# Side chains at a nanobody interface

The target is a nuclear transport factor 2 family protein from an unclassified Aureispira.

Target sequence: MNTKEFALKWIKSWNSHDLEDILNHYSEDIEITTPMIKLAGGINTGTLKGKTAVAAYWKKALEKIPDLHFELLEITESVHSIALYYKSVMNKKSIEVMFFNKEGKVNKVIAHYTS

Starting nanobody, numbered sequentially along the chain: QVQLVESGGGLVQAGGSLRLSCAASGRTSSLVVMGWFRQAQGKEREFVATILLSVGSTYYTNSVKGRFTISRDDATNTVYLQMNSLKPEDTAIYYCAADDDVFFLLYEFERIYDYWGQGTQVTVSS

Computed backbone of the complex, before any changes:
């Protein structure tokens, strides 16, 4: 896999605000863990599971932030994962660790943000 | 479905203190974030402070850190803003804001908050 090509496409997808294009990077069994998520019902694991739940979450984010724009700063690699360091929303920077399945789709994410 | 009512505003001398209250009513059990914004005459509304209701974490804009404290009383569904060491530049209408449907936490962005109070005037004289 060309990790820089993936990262640039991922950034382009988000900056286009095209939800279908964004979701196409991810598997149906995607799990995303992030400090930005609160689940209803009093249990807060910080994890969304499945493309349907993730799609609903990102649809709301794009609607609330019509000027969302990410700027890639750095990419690092591991055996089956990458970490993207980028300028996110509200002047926050993110380190997003993404894990790939055999088909080259992202199936697990751990996101970190500057305070 | 949620109504927010601010109180506690008024006229105070520089160096003084005020405590603002925001009482929430309606479907308050679904709220996940509450905060304070302010708008000075002729300026854009700006973020002041917020509290994440699930975990109790608090966040402040830099100009109020160390002077303002946000807190909550879960029994009364009320959030407070204790404002100490007030300065003339703190003069503004203060608005309470809340949201119940946030999967992506952007507490400094006013556009993520669906519920807003009418505002309470704070005037700090020199």
């Amino acid at each position: 896999m060309n990790t820089k090509e993936f990262a640039l496409k991922w950034i382009k997808s988000w900056n286009s605000h095209d939800l279908e294009d964004i979701l196409n990077h991810y598997s149906e069994d995607i799990e995303i863990t992030t400090p930005m998520i609160k689940l209803a019902g009093g249990i807060n694991t910080g994890t969304l599971k499945g493309k349907t739940a993730v799609a609903a979450y990102w649809k709301k984010a794009l609607e609330k932030i019509p000027d969302l724009h990410f700027e890639l700063l750095e990419i690092t690699e591991s055996v089956h994962s990458i970490a993207l360091y980028y300028k996110s929303v509200m002047n926050k920077k993110s380190i997003e660790v993404m894990f790939f399945n055999k088909e080259g789709k992202v199936n697990k994410v751990i996101a970190h943000y500057t305070s | 479905q949620v109504q927010l009512v601010e109180s506690g505003g008024g006229l105070v001398q520089a160096g003084g203190s005020l405590r603002l209250s925001c009482a929430a009513s309606g479907r308050t059990s679904s709220l996940v974030v509450m905060g304070w914004f302010r708008q000075a005459q002729g300026k854009e509304r700006e973020f002041v402070a917020t509290i994440l209701l699930s975990v109790g974490s608090t966040y402040y804009t830099n100009s109020v850190k160390g002077r303002f404290t946000i807190s909550r009383d879960d029994a009364t569904n009320t959030v407070y803003l204790q404002m100490n060491s007030l300065k003339p530049e703190d003069t503004a209408i203060y608005y309470c804001a809340a949201d119940d449907d946030v999967f992506f936490l952007l507490y400094e962005f006013e556009r993520i908050y669906d519920y807003w109070g009418q505002g309470t005037q704070v005037t700090v004289s020199s």

All structures and binding outcomes here are computed predictions, and none has been measured.

1. What is the likely effect of L to G at position 105, in the binder's CDR3? A gain in binding is likely, and this mutant becomes the parent, the design on which further substitutions are made. The starting design has no reliable placement on the target. The mutant has one, with G105 just brushing target M36, K92 and Y113. Glycine has no side chain and allows unusual backbone angles, so it may relieve crowding or let the loop turn more easily.

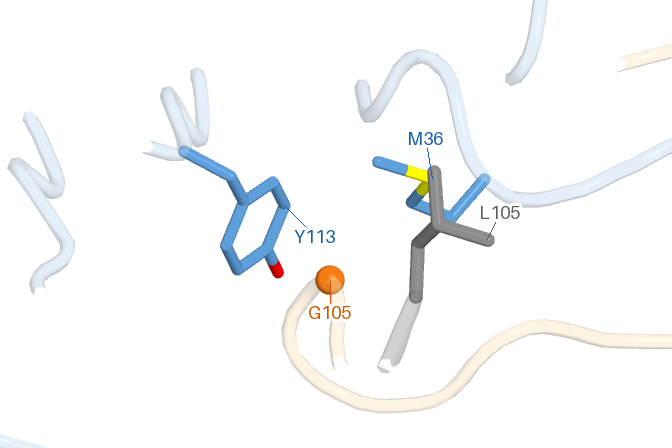
L to G at position 105 near target M36 and Y113, with the old binder laid onto the new pose, the old side chain in gray, the new residue in orange and target residues in blue. The close-ups each come from a single predicted structure, whose polar contacts are dashed; some don't hold up in repeat predictions, and the text doesn't count them.

2. Does F to I at position 104, in CDR3, disrupt the binder's association with the target? Yes, association is predicted to weaken, so F104 stays. In the parent its ring rests against target W14, L68 and F70, a hydrophobic cluster, whereas the mutant cannot be placed with confidence. Isoleucine is also hydrophobic, but it is smaller and branched, and probably cannot cover these residues as a flat ring does.

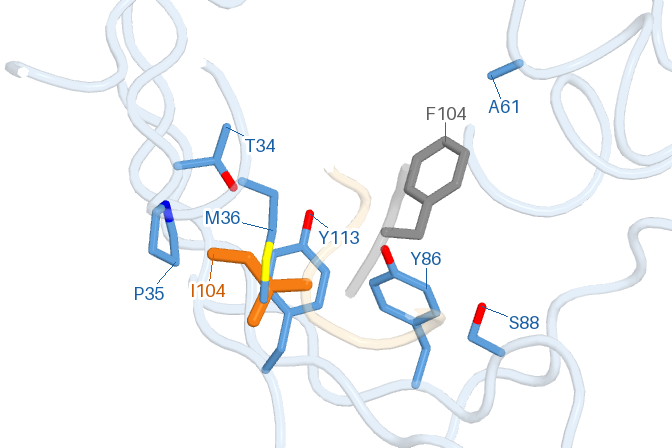
F to I at position 104, laid onto the parent's pose, with target residues including M36, A61, Y86 and Y113.

3. Is Y to W at position 107, in CDR3, likely to hurt the interaction? Yes, it likely does, and the parent keeps Y107. This tyrosine lies against target K92, on a strand, and forms a hydrogen bond with it. With tryptophan, no dependable binding mode emerges. The larger ring system lacks tyrosine's hydroxyl, so it may be a poorer partner for the lysine in both shape and hydrogen bonding.

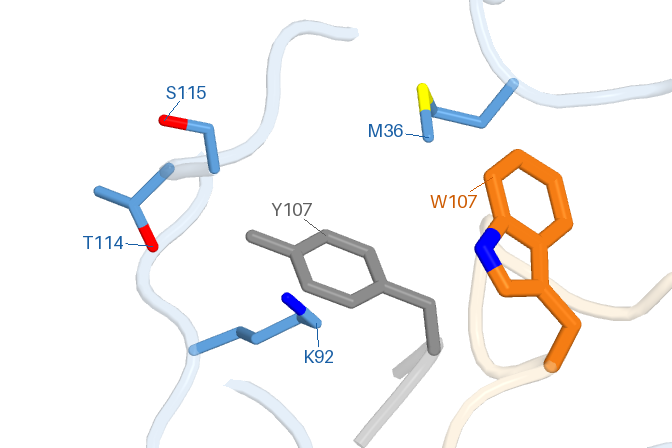
Y to W at position 107, with target M36, K92, T114 and S115.

4. What is the expected outcome of F to R at position 103, in CDR3, relative to the parent? Binding is likely to be greatly impaired, and the substitution is dropped. Binder F103 nestles among target Y57, K60, A61 and K64 on a helix, while the mutant's position on the target is uncertain. Arginine removes the aromatic ring and would bring a positive charge close to two lysines, either of which could contribute to the loss.

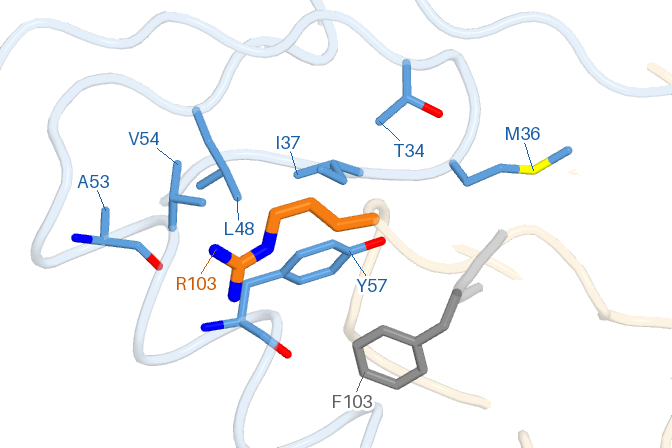
F to R at position 103, laid onto the parent's pose, with target residues including M36, I37, V54 and Y57.

5. How would binding shift if the binder took on F to M at position 103? It would likely weaken, so F103 is retained. Methionine is nonpolar and ought to suit target Y57, A61 and the hydrocarbon stems of K60 and K64, yet this mutant also lacks a convincing placement. Since no charge is added, the result suggests that the helix favors the breadth and rigidity of a ring over a flexible chain.

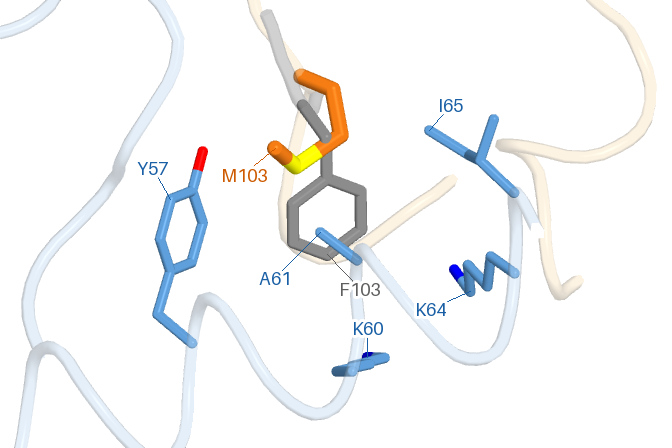
F to M at position 103, laid onto the parent's pose, with target Y57, K60, A61, K64 and I65.

6. Would G to M at position 105 hurt the binder's grip on the target? Yes, it is predicted to weaken binding, and G105 stays. The glycine only grazes target M36, K92 and Y113, which might seem to leave contacts for a longer side chain to make. With methionine, however, the complex becomes uncertain, as it is with leucine. Both results suggest that CDR3 needs a very small residue or a flexible backbone here.

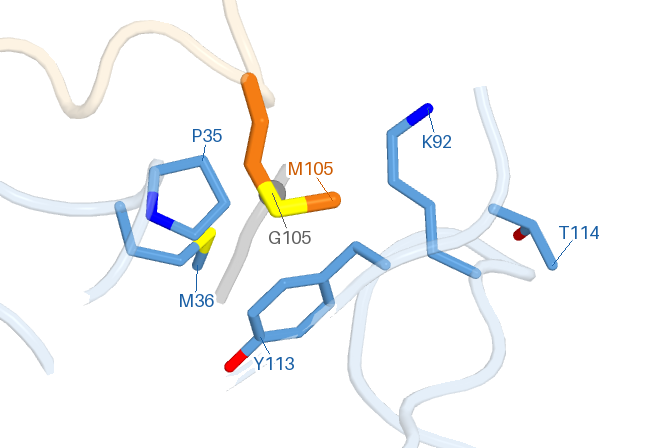
G to M at position 105, with target P35, M36, K92, Y113 and T114.

7. What is the likely effect of F to V at position 104? A loss in binding is likely, so the parent is unchanged. Without the ring that meets target W14, L68 and F70, the binder again has no well-defined placement. Valine is smaller still than isoleucine, and the two mutants together suggest that a short, branched side chain cannot fill this hydrophobic site.

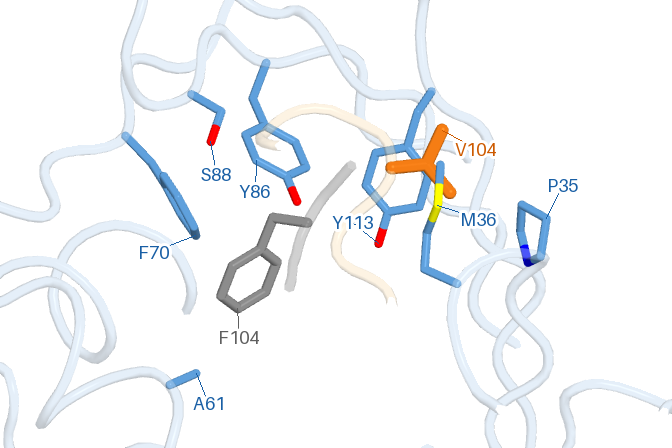
F to V at position 104, laid onto the parent's pose, with target residues including M36, F70, Y86 and Y113.

8. Does L to N at position 52, in CDR2, disrupt association with the target? Yes, the modelled association is weaker, and L52 is kept. The leucine leans on target M36, a nonpolar loop residue, whereas the mutant has no trustworthy binding mode. Asparagine is close to leucine in size, but its amide prefers water or hydrogen-bonding partners, which a methionine side chain probably replaces poorly.

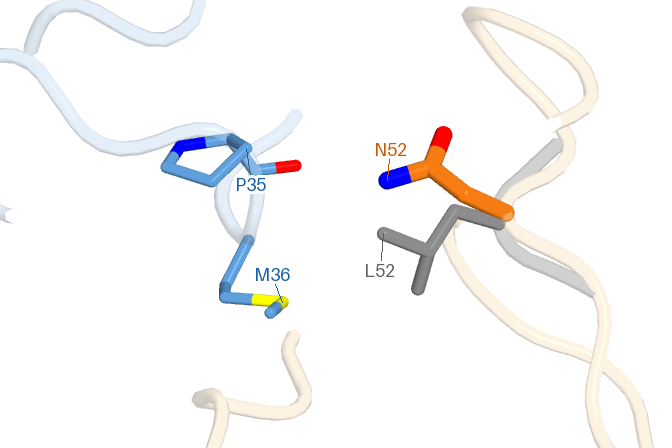
L to N at position 52, laid onto the parent's pose, with target P35 and M36.

9. Is D to P at position 101, in CDR3, likely to harm the interaction? Yes, it probably does, so D101 remains. In the parent this aspartate sits against target Y57, but where the mutant sits is unclear. Proline removes a negative charge near the target's lysine-bearing helix, restricts the backbone and takes away a backbone hydrogen-bond donor. Any of these could matter, and this mutant does not separate them.

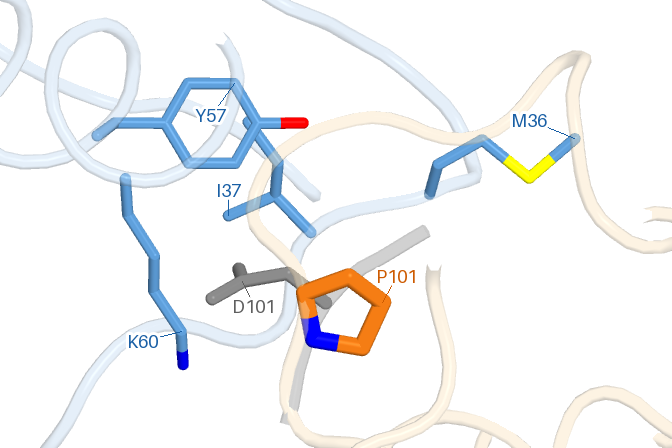
D to P at position 101, laid onto the parent's pose, with target M36, I37, Y57 and K60.

10. How is D to W at position 99, in CDR3, expected to compare with the parent? Binding is likely to be much poorer, and the substitution is discarded. Binder D99 forms a salt bridge with target K64. Tryptophan cannot make that charge pair and needs far more room, and the mutant yields no reliable complex. The lost charge, the added bulk or both may be responsible.

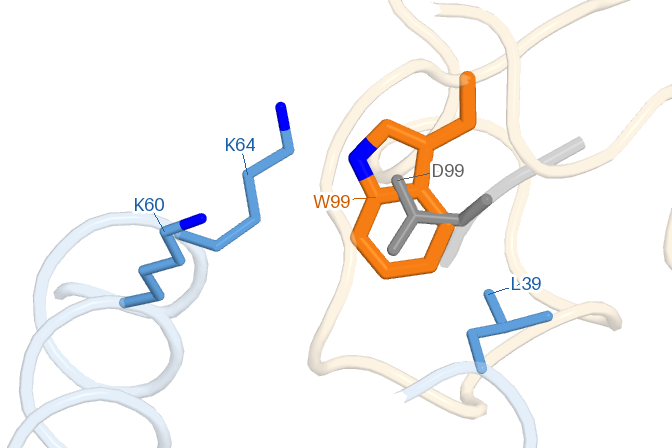
D to W at position 99, with target L39, K60 and K64.

11. How would binding shift with F to R at position 109, in CDR3? It would probably strengthen, and this mutant becomes the parent. Binder F109 touches target I65 and M90; R109 keeps the M90 contact and forms a salt bridge with target D67. Elsewhere, binder V32 now meets target I37, and binder F103 and L106 both reach target I65. Binder F103 loses contact with target K64, and binder R111 gives up its own bridge to D67. Arginine seems to suit this spot because its stem can lie along methionine while its tip pairs with aspartate, though the surrounding rearrangement may also contribute.

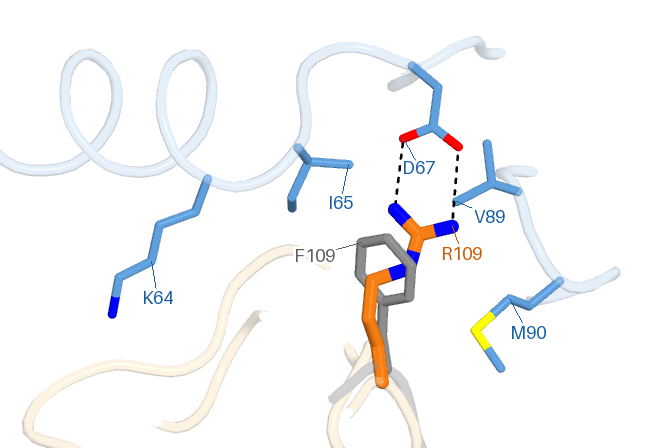
F to R at position 109, with target K64, I65, D67, V89 and M90.

12. Would V to A at position 32, in CDR1, loosen the binder's grip? No, it is predicted to improve it, and A32 is carried forward. Alanine touches target I37 and K38, just as valine does. The differences lie elsewhere: binder F103 regains target K64, and binder R111 settles against K64 and hydrogen-bonds to the backbone of target E63. The backbone of binder S29 loses a hydrogen bond to target K38. The local contacts do not explain the gain, but a smaller residue may let CDR3 sit better against the helix.

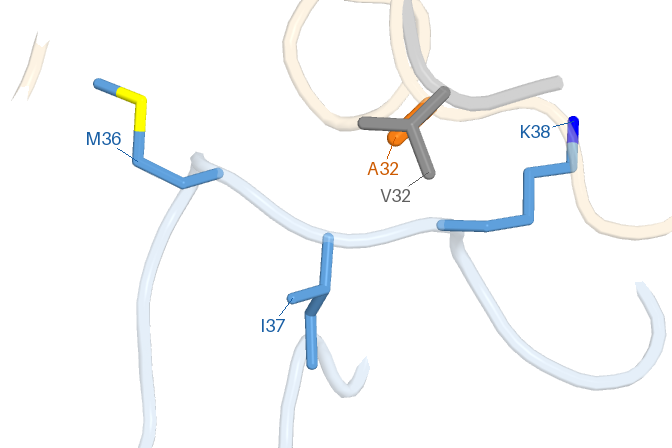
V to A at position 32, with target M36, I37 and K38.

13. What is the likely effect of S to G at position 54, in CDR2? There is likely no real change, and the parent keeps S54. The serine hydrogen-bonds to the backbone of target P35, touches target L39 and bonds through its own backbone to target N44. Glycine only skims target I37, K38 and L39, and binder F103 loses its contact with target K64. These interactions appear to add little net benefit, perhaps because water can satisfy the same polar groups.

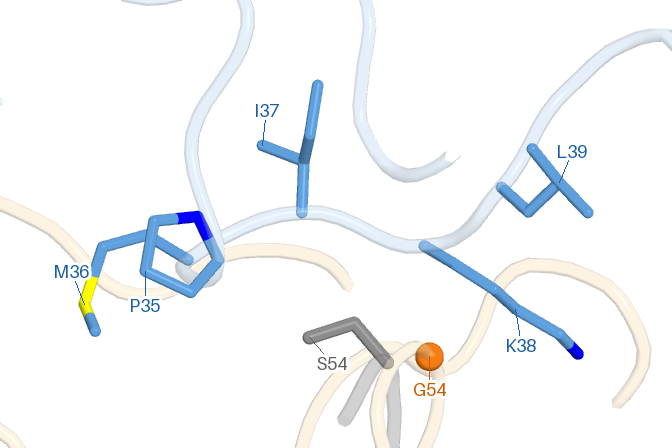
S to G at position 54, with target P35, M36, I37, K38 and L39.

14. Does I to L at position 112, in CDR3, disrupt association? Yes, it is predicted to do so severely, and I112 stays. The isoleucine rests on target I65 while its backbone hydrogen-bonds to target K64. Leucine loses both interactions and simply lies against K64. Other contacts disappear too: binder A32 with target I37, binder V55 with target P35, and binder F103 with target K64. The two residues are isomers, so shape is the likely cause, with the moved branch apparently shifting how all three binding loops meet the target.

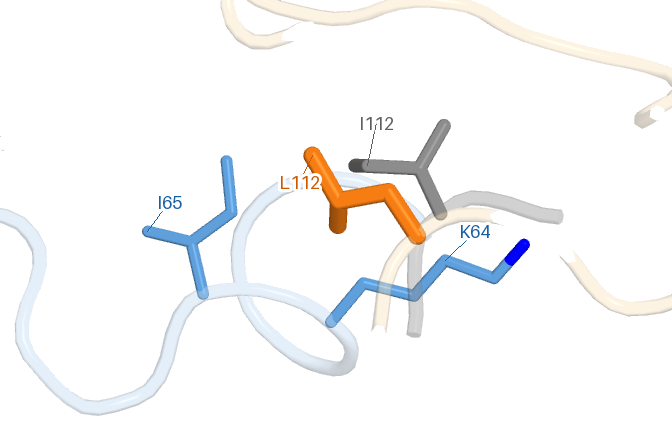
I to L at position 112, with target K64 and I65.

15. Is F to V at position 103 likely to hurt the interaction? Yes, it likely hurts a great deal, so the parent stands. Binder F103 now spans target Y57, K60, A61, K64 and I65, and with valine the binder cannot be reliably positioned. Valine is probably too short to cover that surface. Together with the arginine and methionine mutants, this points to a need for a broad aromatic side chain.

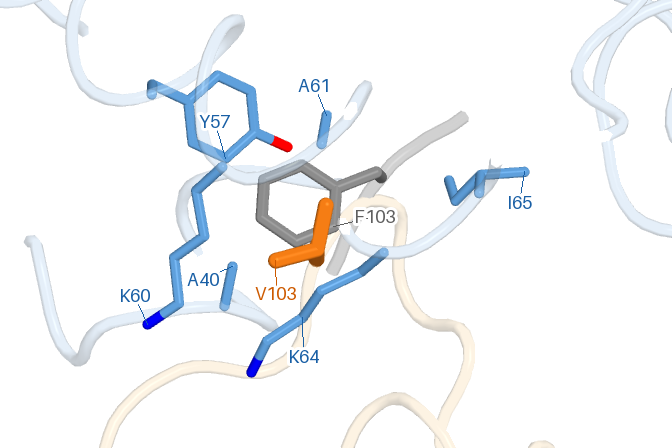
F to V at position 103, with target A40, Y57, K60, A61, K64 and I65.

16. What is the expected outcome of L to V at position 106, in CDR3, relative to the parent? Binding is likely improved, and V106 is kept. Leucine touches target I65, V89, M90 and K92, whereas valine retains only I65. Binder A32 also loses target K38, and binder F103 loses target I65. These losses do not explain the gain. A compact, branched residue may suit the loop's conformation better, but that is only an inference.

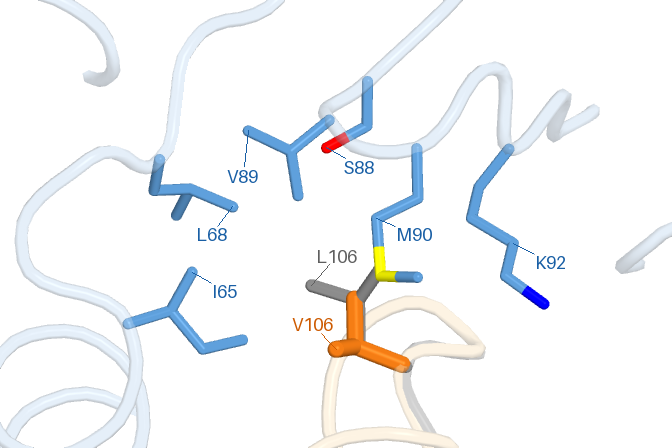
L to V at position 106, with target I65, L68, S88, V89, M90 and K92.

The best design overall is mutant 16, which is predicted to bind far better than the start and has a confidently modelled interface. It combines V to A at position 32, L to G at position 105, L to V at position 106 and F to R at position 109.

Final sequence: QVQLVESGGGLVQAGGSLRLSCAASGRTSSLAVMGWFRQAQGKEREFVATILLSVGSTYYTNSVKGRFTISRDDATNTVYLQMNSLKPEDTAIYYCAADDDVFFGVYERERIYDYWGQGTQVTVSS

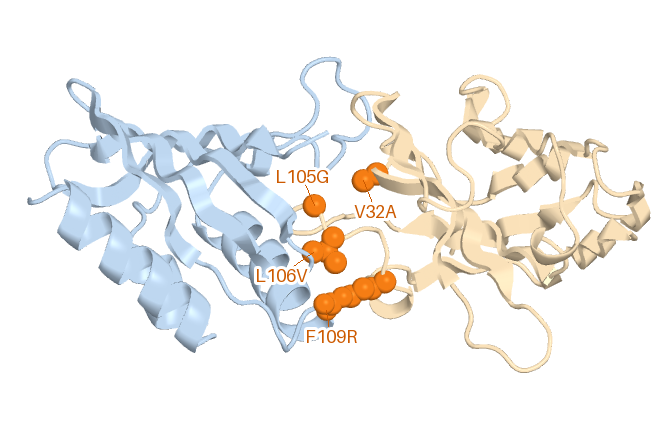
The whole final complex, with the target in pale blue, the binder in pale orange and the side chains that differ from the start as orange spheres.

The predictions favor a binder whose CDR3 carries most of the interface, anchored by two aromatic rings. F103 covers the target helix at Y57, K60, A61 and K64, and F104 meets target W14, L68, F70 and Y113. Nearby, small residues fare better: glycine at position 105, whose backbone hydrogen-bonds to target K92 in the final design, and valine at 106 against target I65. Position 112 favors isoleucine, also against target I65.

Around these, the predictions favor complementary polar groups: aspartate at 99 for target K64, arginine at 109 for target D67 and tyrosine at 107 for target K92. In the final design, binder D101 also pairs with target K60. Binder E108 and D114 form salt bridges with target K92 and K64 respectively, though neither is tested by substitution. Outside CDR3, alanine is preferred to valine at 32 and leucine to asparagine at 52, while position 54 accepts serine or glycine.

The predictions disfavor trading the rings at 103 and 104 for nonaromatic side chains, adding bulk at 105, placing tryptophan at 99 or 107, putting proline at 101, and even the seemingly mild change to leucine at 112.